# Side-chain swaps in a minibinder against a fasciclin-repeat protein

The target is a putative surface protein with fasciclin (FAS1) repeats from Streptosporangiaceae.

Target sequence: MSPSPTATAAASPSGPGCSAIEGNLAEVADQPVGTAISSLSQLSKLSEAVKKAGLEEKLDSATDITVFAPDDKAFDAIPKEAQDKLMANKEALTKLLSYHVVTGKKAPSDLVEGATLKTMQGGSLTVKGSGDNLTINDAKIVCGGVTTKNATLYIVDKILLPH

Starting minibinder: SLYAKEYERQAARIFLAMLDLFEGLVKENRYSPDILKIVKRAVLKYVDYLEKNDPSIIPDVIDFFRKEADTLVWIIIQLNQ

Modelled complex:
Amino acid sequence: MSPSPTATAAASPSGPGCSAIEGNLAEVADQPVGTAISSLSQLSKLSEAVKKAGLEEKLDSATDITVFAPDDKAFDAIPKEAQDKLMANKEALTKLLSYHVVTGKKAPSDLVEGATLKTMQGGSLTVKGSGDNLTINDAKIVCGGVTTKNATLYIVDKILLPH
Amino acid sequence: SLYAKEYERQAARIFLAMLDLFEGLVKENRYSPDILKIVKRAVLKYVDYLEKNDPSIIPDVIDFFRKEADTLVWIIIQLNQ
Repeated sequence: MSPSPTATAAASPSGPGCSAIEGNLAEVADQPVGTAISSLSQLSKLSEAVKKAGLEEKLDSATDITVFAPDDKAFDAIPKEAQDKLMANKEALTKLLSYHVVTGKKAPSDLVEGATLKTMQGGSLTVKGSGDNLTINDAKIVCGGVTTKNATLYIVDKILLPH
Repeated sequence: SLYAKEYERQAARIFLAMLDLFEGLVKENRYSPDILKIVKRAVLKYVDYLEKNDPSIIPDVIDFFRKEADTLVWIIIQLNQ
């Protein structure tokens, strides 16, 4: 049984849902973010969306990005028929997913009250609150500051909607 | 459960009805900066109509469409463009 190192600066994500991915942290730290998303069972709907949009390779090859990843419970806020139609619409998925990606690795210390983050879709995300009350637009952080090879990953409890 | 199956059936039917009913509205306004507001108003008005005029609709379905209106409106717009 191999002990996992916990001493790296990249090994300290925080949030109420981090325990669910604790066993995956070493693996995803060595994976590019699109691959990391496919490795996390809590992100199965997002992984499907990324693949159907044809964006996995683009995410994996990007240099220093931040990804806000809605978990499967966030997708539960959508009727099954609407989910199915969204998943079949590559243009809509591309717009949606690009709104979840920000250029640059944003550490938790960068996510301060009033900050705005320009997305690859073109619209902006707004950071409000702090600590346990931190939101990105209206989404709460489930587990933030997760390190991957090329990105910082923030698992969120709501889908971020382009303006 | 039978309740959960009926809930999903009603939610699916209402969502599909909205796609059909609002196709013209979406296409007429696809370049408007106000399209989200315009379509949301139509969605909520239709939900109010259903609540008043169709007692067979499960109240939780009505509540869901009101609560998740922003997400559903965005999807309706994308699927009708």

All structures and outcomes here come from computational prediction, and none has been measured in an experiment.

## Mutant 1: F15K and Q78E

Swapping the binder's F to K at position 15 and Q to E at position 78 is predicted to be strongly deleterious. In the starting design, F15 on helix 1 lies against target E81 and A82, while Q78 on helix 3 touches target A92 and hydrogen-bonds to K95. The new charges look complementary to those partners, but the mutant cannot be placed reliably on the target, and neither swap can be blamed alone.

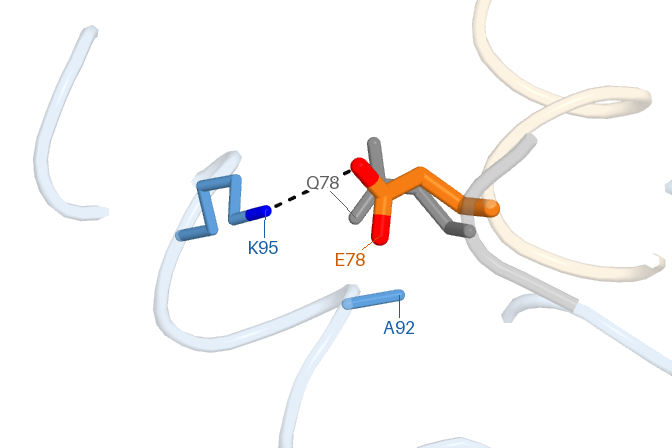
The Q78E swap, with the old side chain in gray, the new one in orange, and target A92 and K95 in blue. Only one of the repeated predictions is pictured each time, with dashes for its possible hydrogen bonds; the description keeps to bonds found in a majority of the models.

## Mutant 2: T71I and Q78W

T to I at position 71, with Q to W at position 78, is also predicted to be highly deleterious. Binder T71, on helix 3, fits against target I78 and L161. Both swaps add bulk and one removes the amide that bonds to target K95, so crowding or lost polar contact is plausible, though the modelled complex is too uncertain to tell.

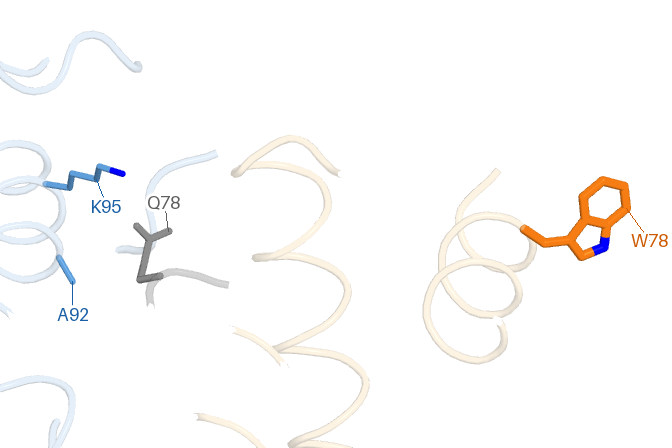
Q78W beside target A92 and K95, with the mutant superimposed on the earlier pose.

## Mutant 3: F15E and L79Y

The prediction for F to E at position 15 plus L to Y at position 79 is sharply deleterious. Binder L79, at the end of helix 3, normally rests on target K85 and N89. Glutamate at 15 could repel target E81, but no dependable arrangement emerges to check this against.

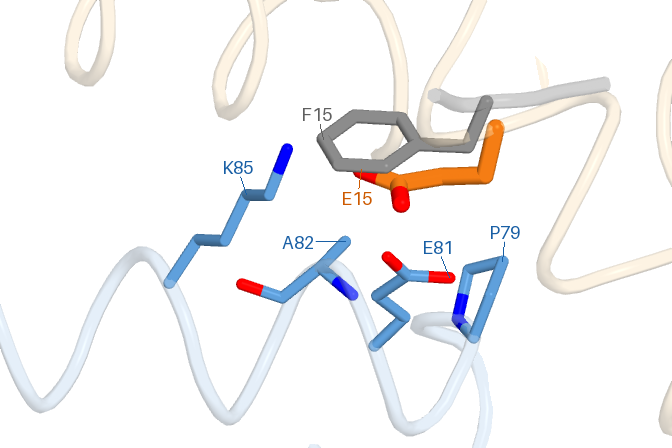
F15E with target P79, E81, A82 and K85.

## Mutant 4: D70I

On its own, D to I at position 70 is predicted to be severely deleterious. Binder D70, on helix 3, only grazes target L161, yet with isoleucine the binder has no convincing placement. So slight a contact does not explain the loss.

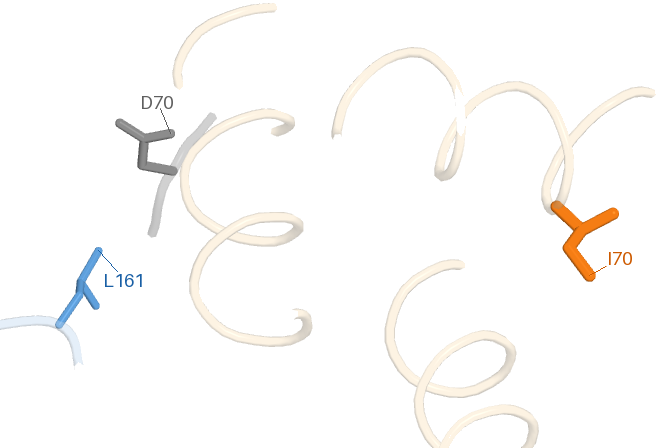
D70I near target L161, overlaid on the earlier pose.

## Mutant 5: D70M

D to M at position 70 is likewise predicted to be strongly deleterious. The light touch on target L161 again gives way to an uncertain complex. Methionine is flexible and comfortable in helices, so isoleucine's branching is unlikely to be the whole story; the aspartate's charge or polarity may matter.

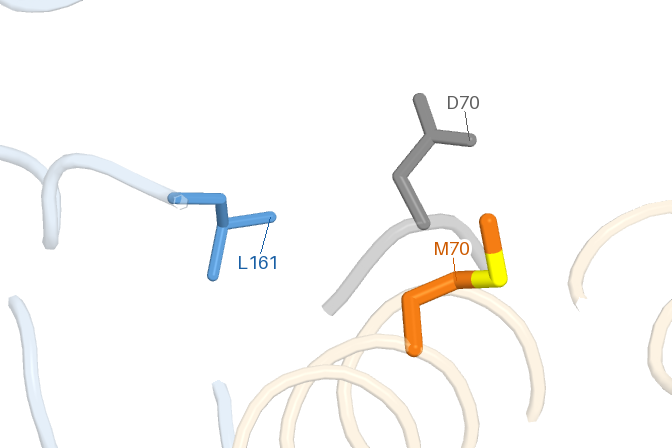
D70M and target L161, with the mutant aligned to the earlier pose.

## Mutant 6: D70P and Q81K

A large deleterious effect is predicted for D to P at position 70 with Q to K at position 81. Binder Q81, the terminal loop residue, has no lasting contact with the target, and the mutant's contacts cannot be read with confidence. Proline could disturb helix 3 because it lacks a backbone NH, although this pair does not isolate it.

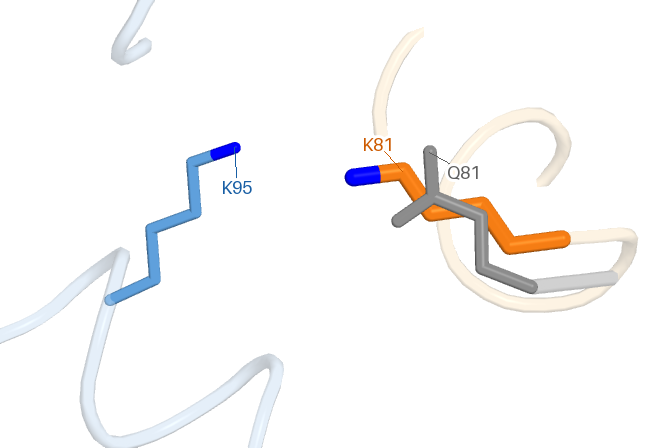
Q81K shown with target K95.

## Mutant 7: L16N and L36W

L to N at position 16, together with L to W at position 36, is predicted to be strongly beneficial. On helix 1, L16 lay against target E81 and K85; asparagine stays against E81 and adds a hydrogen bond to it. An amide probably suits this charged target helix well. On helix 2, L36 touched target H163, whereas tryptophan just brushes L161 and P162. The credit belongs to the pair, and this mutant replaces the start as the best design so far.

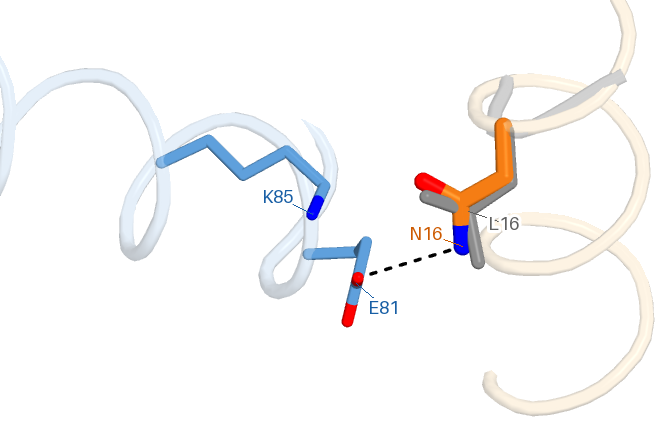
L16N beside target E81 and K85.

## Mutant 8: L19E and T71I

On this new background, L to E at position 19 and T to I at position 71 are predicted to be very deleterious. Binder L19, on helix 1, leans on target K85, and T71 on target I78 and L161. Glutamate could in principle pair with the lysine, but the mutant finds no trustworthy docking. Losing leucine's nonpolar contact, crowding position 71, or both could be responsible.

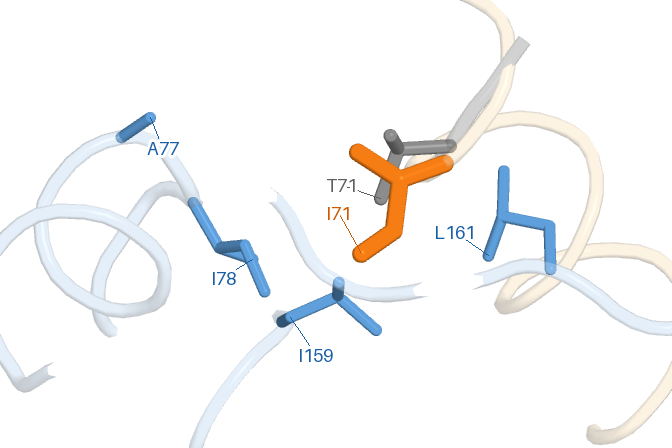
T71I among target A77, I78, I159 and L161.

## Mutant 9: W74F and L79Y

Changing W to F at position 74 and L to Y at position 79 is predicted to be heavily deleterious. In the best design so far, W74 on helix 3 covers target A92, L96, L161 and P162 and hydrogen-bonds to the P162 backbone. Phenylalanine keeps those nonpolar partners but has no ring NH to donate. Y79 keeps target K85 and loses N89, while binder I75 shifts from target I78 to A82. New helix 1 contacts, A11 with target P79 and F15 with target E81, apparently do not compensate.

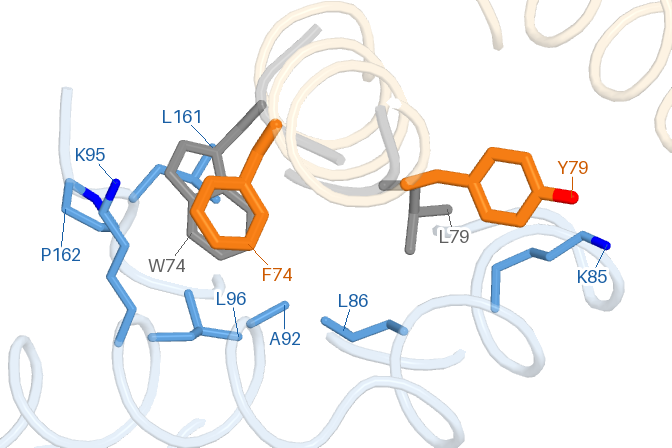
W74F and L79Y with target K85, L86, A92, K95, L96, L161 and P162.

## Mutant 10: N16A

N to A at position 16 has a strongly deleterious predicted effect. Asparagine both touches and hydrogen-bonds to target E81, whereas alanine makes no consistent contact, and binder A12 loses E81 as well. Since alanine favors helices, the likely cost is a side chain too short to reach the target.

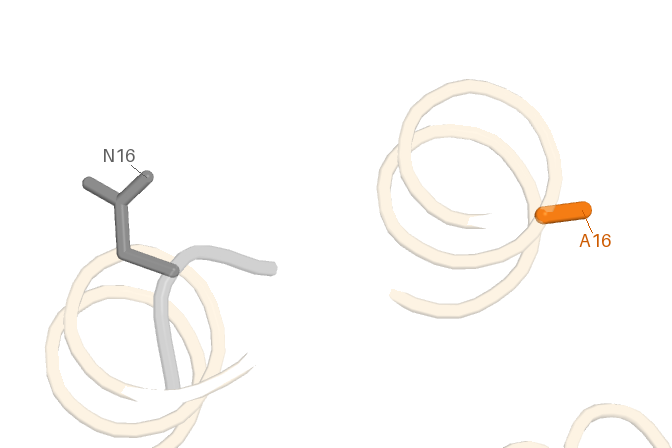
N16A with the old binder overlaid on the new pose and no target residue near enough to draw.

## Mutant 11: W74Y and L79D

W to Y at position 74, combined with L to D at position 79, is predicted to be highly deleterious. Tyrosine still meets target L96, L161 and P162, but bonds to the backbone of A92 instead of P162. D79 retains target K85 without N89. The hydrogen bonds from binder N16 to target E81 and from binder Q78 to target K95 also disappear, suggesting a poorer fit along both helices.

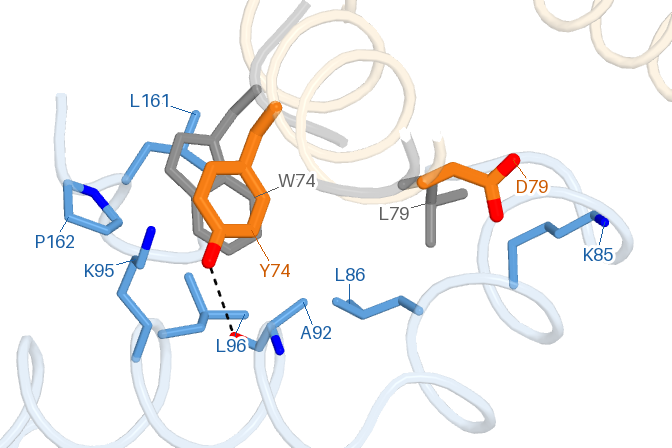
W74Y and L79D amid target K85, L86, A92, K95, L96, L161 and P162.

## Mutant 12: W74L

The single swap of W to L at position 74 is predicted to be severely deleterious. With leucine, no well-defined complex is modelled. This isolates the position and suggests that hydrophobicity is not enough: leucine offers neither the broad ring spanning target A92 to P162 nor a donor for the backbone.

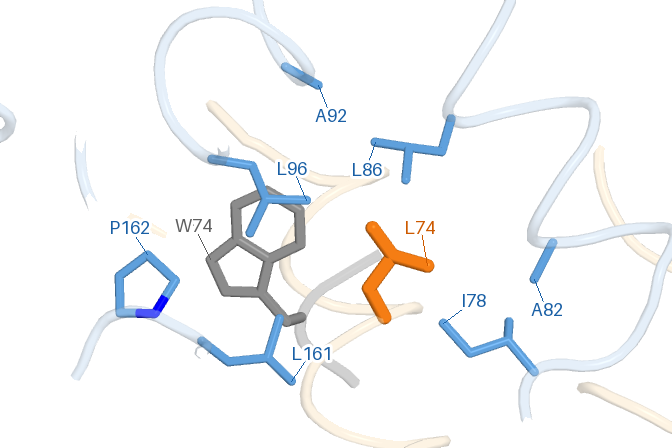
W74L surrounded by target I78, A82, L86, A92, L96, L161 and P162.

## Mutant 13: F64M

F to M at position 64 is predicted to be beneficial. On helix 3, phenylalanine covered target loop residues A77, I78 and P79, while methionine touches only P79. Binder I75 also loses target I78, but helix 1 engages further: E8 hydrogen-bonds to the target's K80 backbone, A11 meets P79 and F15 meets E81. A flexible side chain may let the binder settle better around this loop, though the A11 and F15 contacts also appear in deleterious mutants. M64 is carried forward in the best design so far.

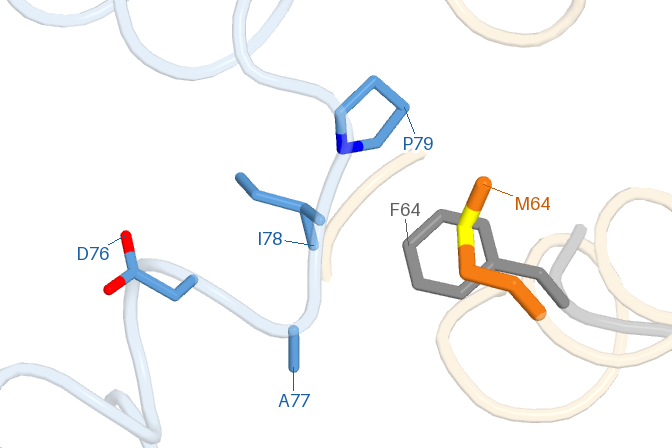
F64M beside target D76, A77, I78 and P79.

## Mutant 14: T71V and W74M

The prediction is deleterious for T to V at position 71 with W to M at position 74. Valine, close to threonine in shape, keeps target I78 and L161 and adds I159. Methionine holds target L96 and L161 but gives up A92, K95 and P162, including the backbone bond, and binder Q78 loses its bond to K95. The reduced coverage at 74 seems the likelier cause, though the swaps are not separated.

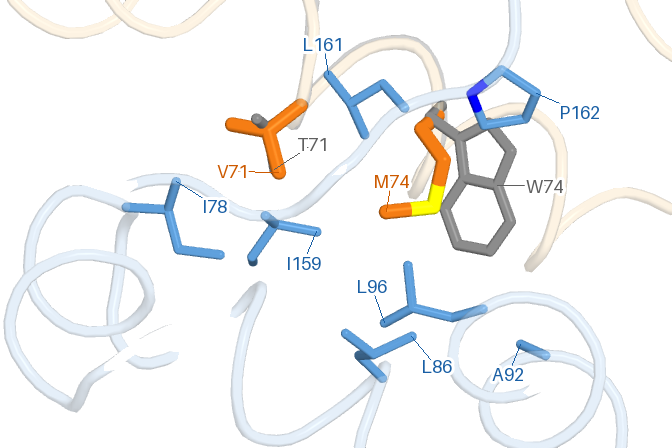
W74M and T71V with target I78, L86, A92, L96, I159, L161 and P162.

## Mutant 15: D70P

Made alone, D to P at position 70 is predicted to be strongly deleterious. Proline skims target L161 much as aspartate does, and the losses fall on helix 1. Binder E8 no longer bonds to the target's K80 backbone, and N16 loses its packing against E81 and the bond it makes to K85 in the best design so far. A distorted helix 3 may shift how the whole bundle sits, on top of any cost of removing aspartate.

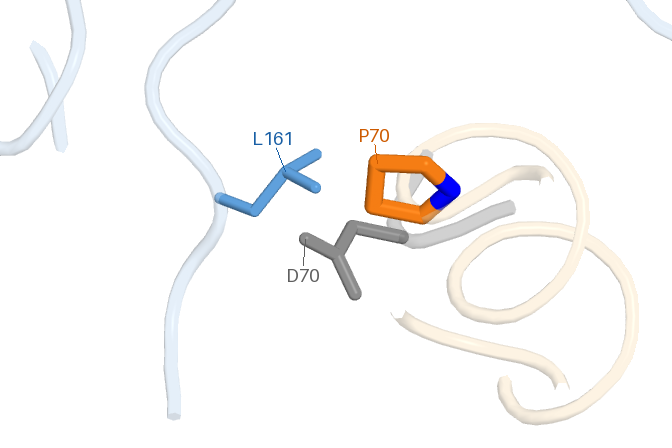
D70P next to target L161.

## Mutant 16: N16L and W36E

N to L at position 16, paired with W to E at position 36, is predicted to be neutral. Leucine stays against target E81 but cannot hydrogen-bond to E81 or K85. Binder W36 rests on target H163 in this background, and glutamate replaces that contact with a hydrogen bond, while binder E8 gains packing against target K80. These gains may offset the losses at 16, and neither swap is kept.

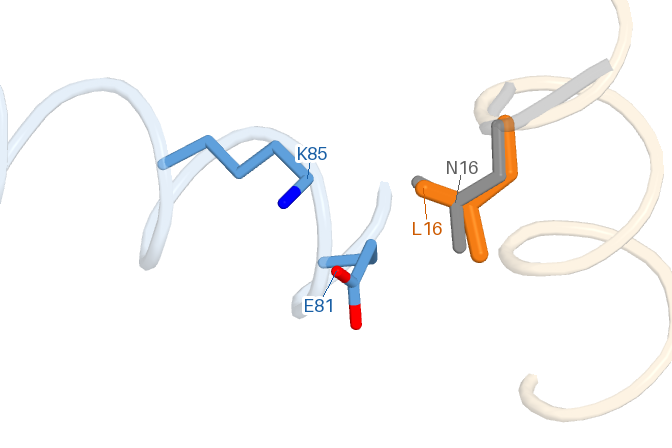
N16L beside target E81 and K85.

## The best design overall: L16N, L36W and F64M

Mutant 13 ranks highest, with a predicted interface far better than that of the start.

Its sequence: SLYAKEYERQAARIFNAMLDLFEGLVKENRYSPDIWKIVKRAVLKYVDYLEKNDPSIIPDVIDMFRKEADTLVWIIIQLNQ

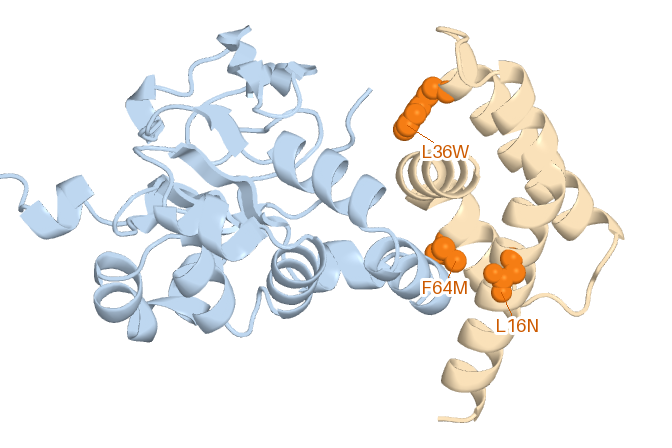
The whole final complex, with the target in pale blue, the binder in pale orange, and the changed side chains N16, W36 and M64 as orange spheres.

## What this target wants from a binder

The predictions favor tryptophan at binder position 74, spanning the nonpolar patch of target A92, L96, L161 and P162 and bonding to the P162 backbone. Every mutant that replaces it fares worse. Around it, the favored helix 3 has a compact T71 against target I78 and L161, a Q78 amide for target K95, and L79 against target K85 and N89, although these are only changed in pairs. At 64, flexible methionine is preferred to phenylalanine beside target P79.

On helix 1, the predictions favor a residue at 16 that reaches target E81. Asparagine does so with hydrogen bonds alongside W36, and leucine serves about as well when E36 bonds to target H163. Nonpolar F15 and L19 remain in the best design, again on evidence from paired swaps.

The predictions argue against alanine at 16, smaller side chains at 74, and nonpolar residues or proline in place of D70, despite its slight contact. They also give no support to adding a charge at 15, 19, 78 or 79 simply because the target has an opposite charge nearby.